Biochemist: The target is an Imm8 family immunity protein from Bacillales, or possibly one domain of it: MVELKALTIINEEWGEGEDDFIVFLQIDIGEITIDAPSDLFTINVVSPRRLSKILKESEIEIGHGYFIMNDFNFSIIERKILRIIEISQNKSYEKSICILSKYFRNTNE

The starting design is this minibinder: SSELVERLEELLAKVREMLEAGRNDEEVRQYLNELSQVKMDIRASGIPLTEELYAKFEEIDELYDEFQKMRRRSQ

Co-folded model of the target and the binder:
């Protein structure tokens, strides 16, 4: 069983107005009963306008490692992360991390 | 433990003071991230989540949002 150990904002970029942002988060996930180093994941939280700007440069994105939302709201982001963790649970720690890597970007890759 | 809750209250007071002073620098972000860490430590510790403690957790989210508003305005 895995749980969220920490959720941290690493940096952010805001454009002109409330609808142009990218916020980079680190997600620390580890085993519930073990005081051991967490596995580290990242996510970019982007607005649709910022994503459009990114696509102007990259032309295509796989979409892995992105949360897309109209308005920045930390509580909504945290709740979504907690839901993803819940559906990613496996009795094998390694399998849980593997499943989570489909949603979040694993920093060990 | 009361140690974790005391740290939470200390950090909340510090971040409130920094934001009220108009700060939006890296130090503010680091305290907010430490707040988030302490919140997660409290959840893992088995401390009962009283209405008072839950309200403090909600305040962390509000402080993050306020910080991002200030970052936006400075960019």

Structural biologist: All the structures and outcomes here are computed, with each predicted complex judged at its interface, and none is measured.

Biochemist: The first trial is Tyr64Ile, in the binder's third helix, where the tyrosine lies against the target's Ile9 and Phe74. What happens?

Structural biologist: Predicted affinity is much higher, and this variant becomes the current lead. Ile64 keeps the Phe74 contact but not the one with Ile9. A compact, nonpolar side chain may fit this hydrophobic patch more comfortably, though the contacts alone don't explain the gain.

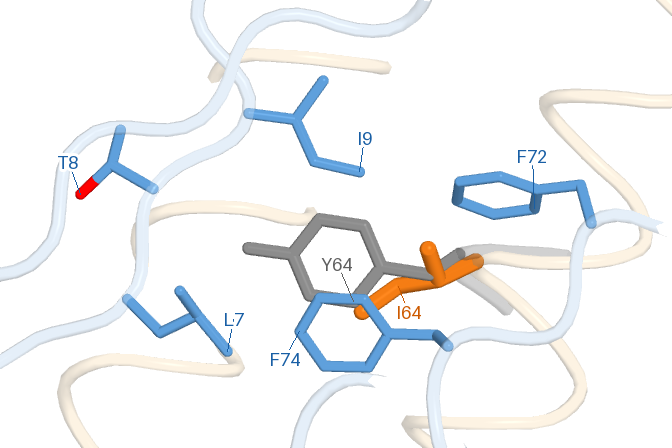
Tyr64Ile near the target's Ile9, Phe72 and Phe74, with the old side chain gray, the new one orange and target residues blue. In every panel, a dashed line is a polar contact in that particular model; some don't hold up in repeat predictions, and the text doesn't count them.

Biochemist: What about Phe67Leu, in the same helix? The phenylalanine only grazes the target's Glu12.

Structural biologist: It is far inferior to the current lead by the score. Leu67 makes no lasting target contact, while the binder's Arg29 picks up the target's Ile9 and Ile10. That hardly accounts for the drop, so the ring may matter for the binder's own packing.

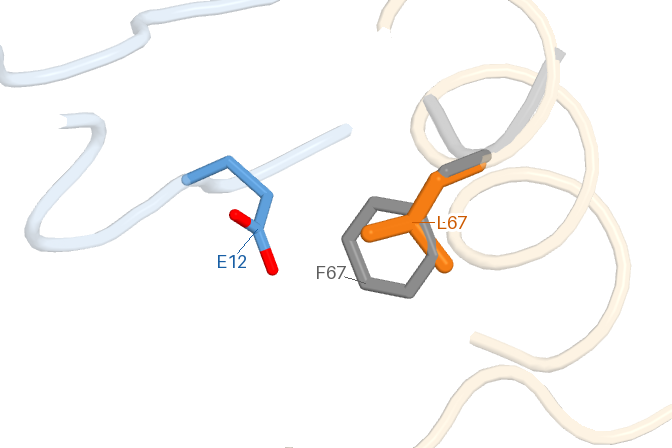
Phe67Leu beside the target's Glu12.

Biochemist: Arg29, in the binder's second helix, forms a salt bridge with the target's Glu12. How does Arg29Tyr fare?

Structural biologist: Predicted affinity is much lower. The tyrosine rests against the target's Ile9, Ile10 and Glu12, and hydrogen bonds to Glu12 and the Asn11 backbone. Those neutral contacts apparently cannot replace the charge pair.

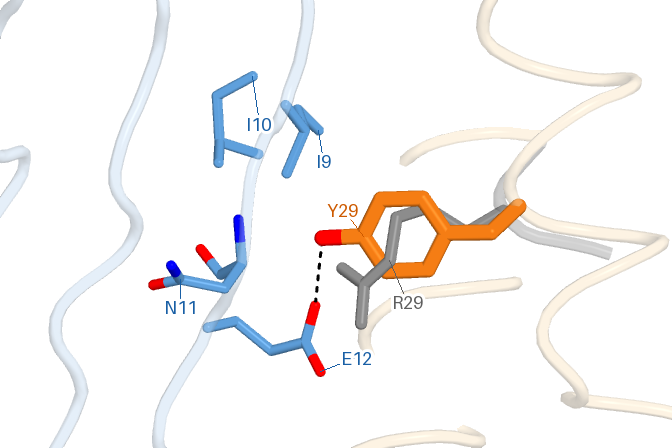
Position 29 in Arg29Tyr, with the target's Ile9, Ile10, Asn11 and Glu12.

Biochemist: A turn along, the binder's Asn33 touches the target's Thr8 and hydrogen bonds to the backbone of Ile9. What does Asn33Gly do?

Structural biologist: The score rates it far inferior, and the complex is too uncertain to read contacts from. Glycine has no side chain to bond to the target's strand, and it tends to loosen helices. Either could be responsible.

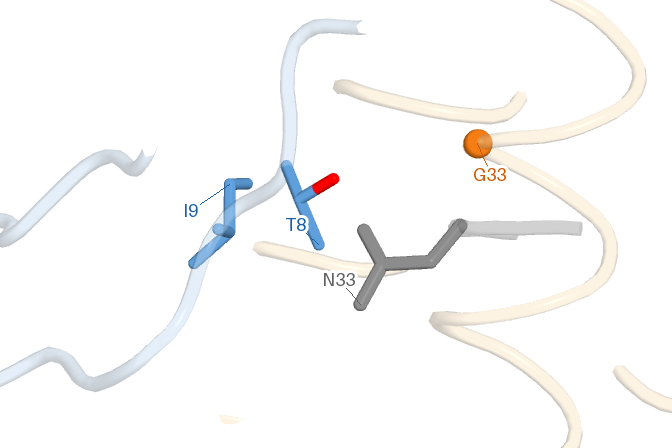
Asn33Gly opposite the target's Thr8 and Ile9.

Biochemist: Gln75, the binder's last residue, leans on the target's Trp14 and hydrogen bonds to its backbone. What comes of Gln75Arg?

Structural biologist: Predicted affinity is about the same, so the current lead stays. Arg75 has no stable partner on the target, while the binder's Arg29 and Gln37 gain contacts along the target's strand. Either those compensate, or the probably mobile tail contributes little.

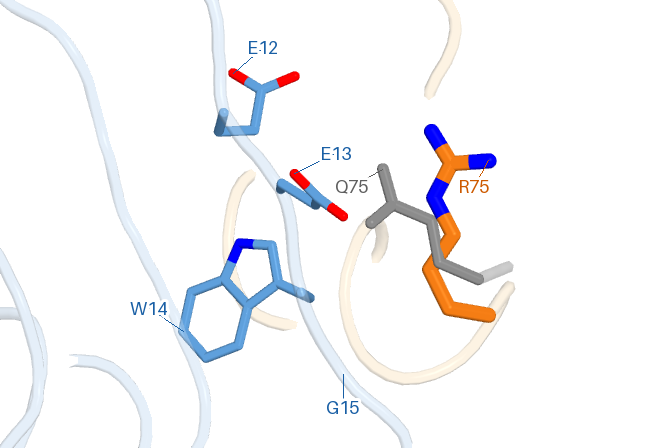
Gln75Arg and the target's Glu12, Glu13, Trp14 and Gly15.

Biochemist: And Lys69Arg, in the third helix? The lysine makes no consistent contact with the target.

Structural biologist: The score is essentially unchanged. The arginine doesn't engage the target either, so exchanging one positive side chain for another here probably matters little.

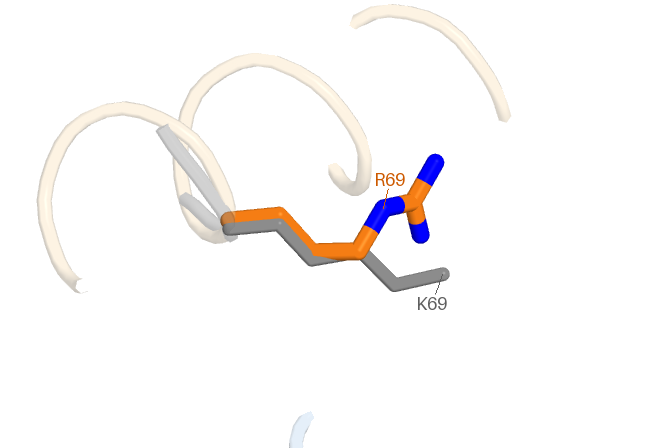
Lys69Arg, with no target residue near enough to draw.

Biochemist: Lys39, in the binder's second helix, makes a salt bridge with the target's Glu78. What is the result of Lys39Pro?

Structural biologist: Much lower predicted affinity, with no reliable placement of the binder. Proline removes the charge, and it also lacks the backbone amide hydrogen a helix needs. The helix may be distorted, so this says little about the salt bridge by itself.

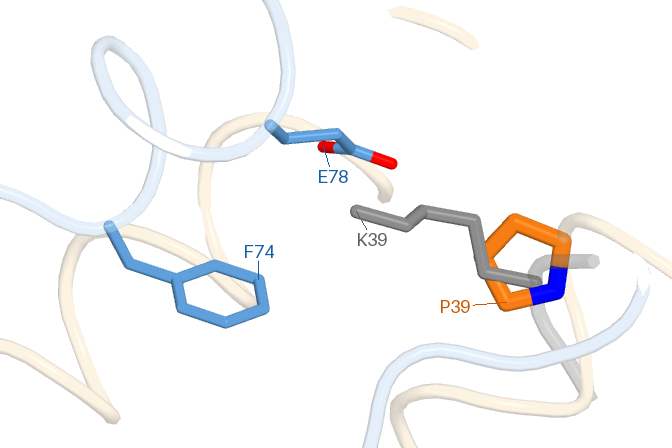
Lys39Pro laid onto the earlier design's pose, near the target's Phe74 and Glu78.

Biochemist: Gln37Asn shortens a side chain in that helix which hydrogen bonds to the backbone of the target's Lys5. How does it compare?

Structural biologist: It is level with the current lead by the score and isn't kept. Asn37 loses the bond and touches the target's Ala6, while the binder's Met40 gains Ala6 and Leu7. That extra packing may offset the loss.

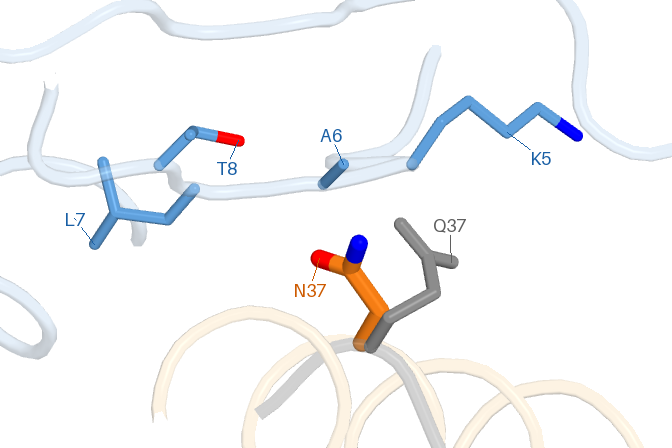
Gln37Asn alongside the target's Lys5, Ala6, Leu7 and Thr8.

Biochemist: Take Gln75Gly, again replacing the terminal glutamine that meets the target's Trp14.

Structural biologist: Predicted affinity hardly moves. The Trp14 contacts go, and the binder's Arg29 and Gln37 make the same gains as with arginine. Since such different replacements behave alike, this side chain looks dispensable.

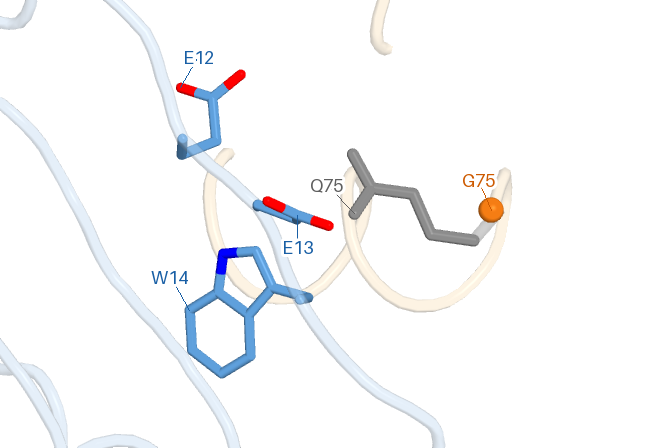
Gln75Gly by the target's Glu12, Glu13 and Trp14.

Biochemist: Gln68, in the binder's third helix, hydrogen bonds to the target's Glu12 and Trp14 and nestles against both, as well as Phe72. What does Gln68Arg give?

Structural biologist: A far inferior design by the score. Arg68 still touches Trp14 and reaches the target's Glu18, forming a salt bridge and a backbone hydrogen bond, but the glutamine's bonds are gone. The binder's Asp61 and Asp65 also lose contact with the target's Phe74 and Asn73, respectively. Arginine seems too long for the site and may shift the helix.

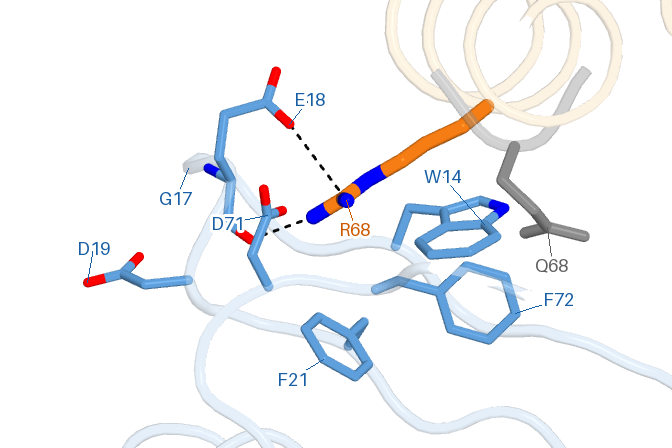
Gln68Arg among the target's Trp14, Gly17, Glu18 and Phe72.

Biochemist: Back at the binder's Arg29, with its salt bridge to the target's Glu12, how does Arg29His do?

Structural biologist: Predicted affinity ends up much lower. His29 hydrogen bonds to the target's Ile9 backbone, while the binder's Asn33 loses its own bond there. Both histidine and tyrosine give up the salt bridge, which suggests this position needs a long, positive side chain.

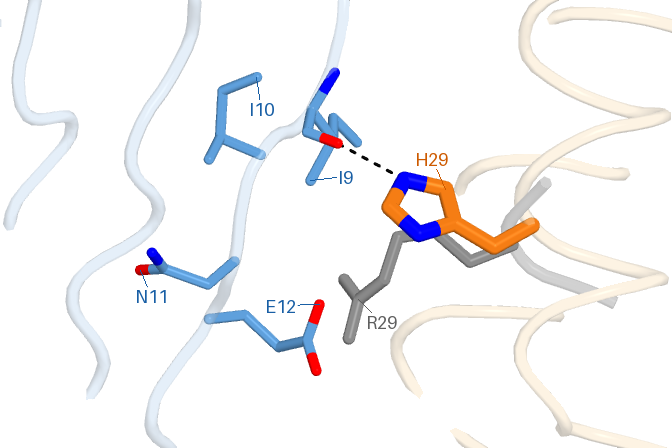
Arg29His facing the target's Ile9, Ile10, Asn11 and Glu12.

Biochemist: The binder's Arg71, late in the third helix, also lies against Glu12 and pairs with its charge. What about Arg71Tyr?

Structural biologist: By the score, it is far inferior. Tyr71 still touches Glu12, without a salt bridge, and the binder's Arg72 loses its own bridge to the target's Glu18. The stiff, bulky ring may unsettle this end of the helix, so I wouldn't simply blame the missing charge.

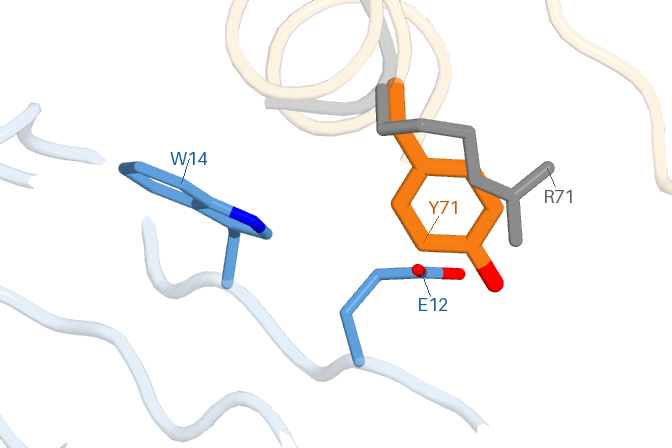
Arg71Tyr next to the target's Glu12 and Trp14.

Biochemist: Gln68Asn keeps the amide that hydrogen bonds to the target's Glu12 and Trp14, on a shorter side chain. Where does that land?

Structural biologist: At much lower predicted affinity. Asn68 touches the target's Trp14 and Phe72 but makes neither hydrogen bond, and the binder's Asp65 loses the target's Asn73. Taken with the arginine result, this suggests glutamine has just the reach to place its amide.

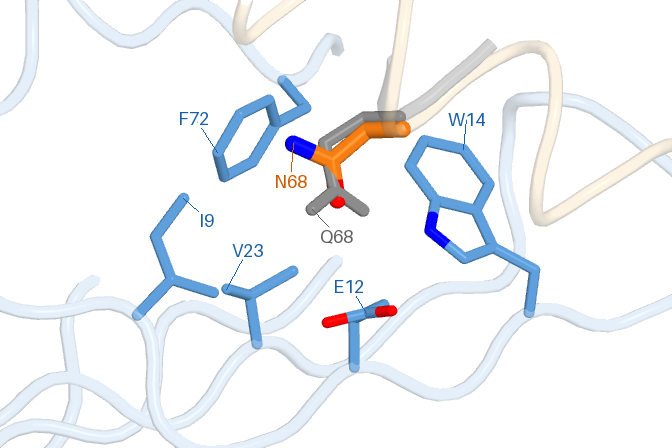
Gln68Asn with the target's Glu12, Trp14 and Phe72 around it.

Biochemist: Met40, in the binder's second helix, sits against the target's Leu4 and Lys5. What does Met40Ile bring?

Structural biologist: Predicted affinity is higher, and the variant, which retains Ile64, becomes the current lead. Ile40 keeps those contacts and adds the target's Ala6 and Leu7. The binder's Gln37 gains Ala6 too, and Arg29 gains Ile9 and a hydrogen bond to the Ile10 backbone. A branched, less flexible side chain probably seats more snugly on the strand.

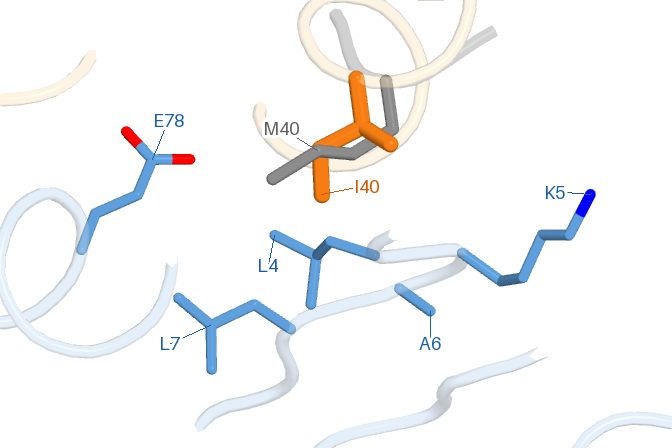
Met40Ile against the target's Leu4, Lys5, Ala6 and Leu7.

Biochemist: In this background, the binder's Gln75 still hydrogen bonds to the target's Trp14 backbone. How does Gln75Arg fare here?

Structural biologist: The score shows no real difference, so glutamine stays. Arg75 loses the bond and just brushes the target's Glu16, while the binder's Arg72 meets Gly17. Again the tail appears tolerant.

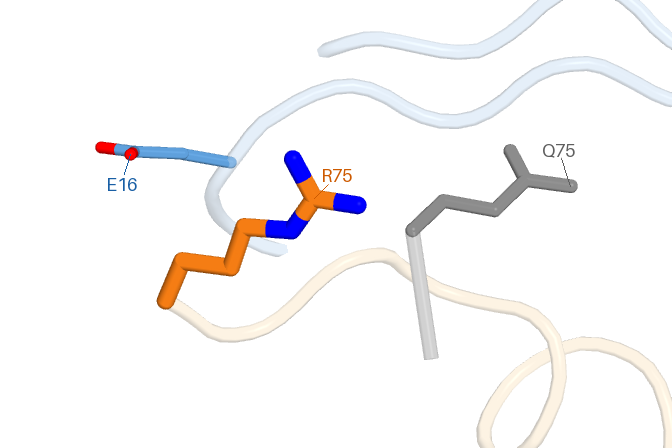
Gln75Arg near the target's Glu16, with the old binder laid onto the new pose.

Biochemist: Asp65, in the binder's third helix, touches the target's Asn73 and hydrogen bonds to the Phe74 backbone. What is the effect of Asp65Asn?

Structural biologist: Predicted affinity holds about steady, and the mutation isn't carried forward. Asn65 keeps the hydrogen bond but lets go of Asn73. A neutral amide can accept such a bond too, so the negative charge seems unnecessary.

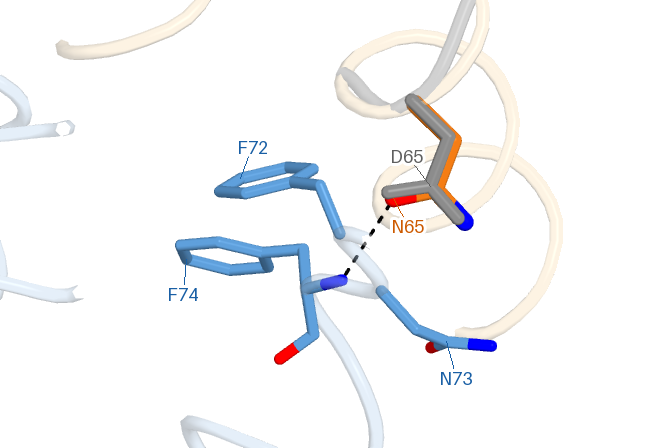
Asp65Asn beside the target's Phe72, Asn73 and Phe74.

Biochemist: And Ser36Ala, in the second helix? In the current lead, the serine only skims the target's Leu7 and Phe74.

Structural biologist: It roughly ties by the score, leaving the current lead in place. Ala36 lightly touches Leu7, and the binder's Ile40 loses its contact with that residue. The hydroxyl apparently adds little.

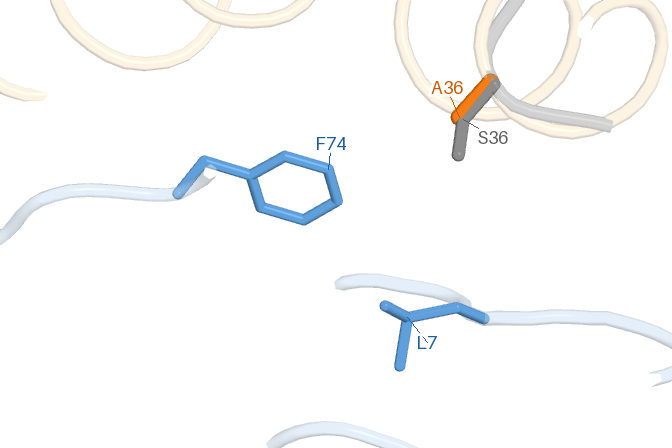
Ser36Ala near the target's Leu7 and Phe74.

Biochemist: Arg71Leu puts an aliphatic side chain where the binder's arginine touches the target's Glu12 and forms a salt bridge. What follows?

Structural biologist: Predicted affinity is much the same, so arginine remains. Leu71 lies against the target's Glu12 and Trp14. The backbones of the binder's Gln68 and Arg73 gain hydrogen bonds to the target's Trp14 and Gly15, respectively, while Arg29 loses Ile9 and Ile10. The new contacts may make up for the salt bridge. That points to shape as tyrosine's problem, although its trial used the earlier background.

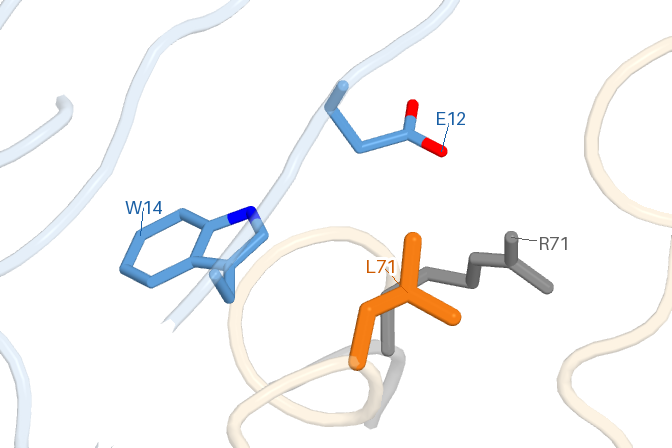
Arg71Leu with the target's Glu12 and Trp14.

Biochemist: Which design is the best overall?

Structural biologist: Tyr64Ile+Met40Ile, which is far superior to the start by the score and has a confidently modelled interface: SSELVERLEELLAKVREMLEAGRNDEEVRQYLNELSQVKIDIRASGIPLTEELYAKFEEIDELIDEFQKMRRRSQ

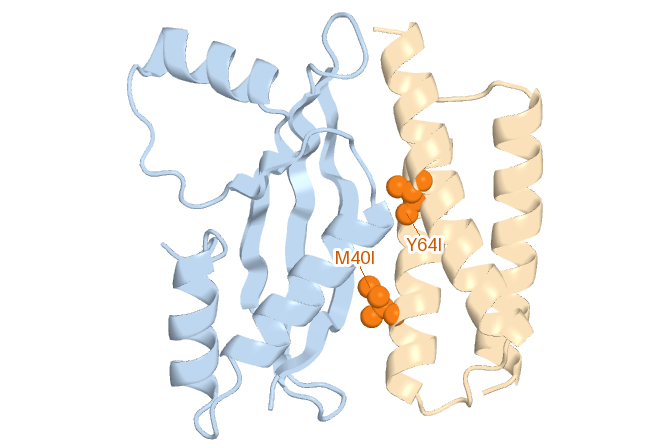
The whole final complex, with the target pale blue, the binder pale orange and the Tyr64Ile+Met40Ile side chains as orange spheres.

Biochemist: So what does this target want from a binder?

Structural biologist: The predictions favor compact, branched hydrophobic side chains at binder positions 64 and 40, one on the target's Phe74 and the other along its strand from Leu4 to Leu7. They also favor precisely placed polar groups: Arg29 paired with the target's Glu12, Asn33 bonded to the Ile9 backbone, and Gln68 bonded to Glu12 and Trp14. The binder's Lys39 and Arg43 pair with the target's Glu78, and Arg72 with Glu18, but no trial isolates the value of those charges.

Binder positions 36, 37, 65, 69 and 75 tolerate the replacements tried, and 71 accepts leucine. The predictions argue against glycine at 33 or proline at 39 within the helix, tyrosine or histidine at 29, tyrosine at 71, a longer or shorter side chain at 68, and trading Phe67 for leucine, even though that ring scarcely meets the target.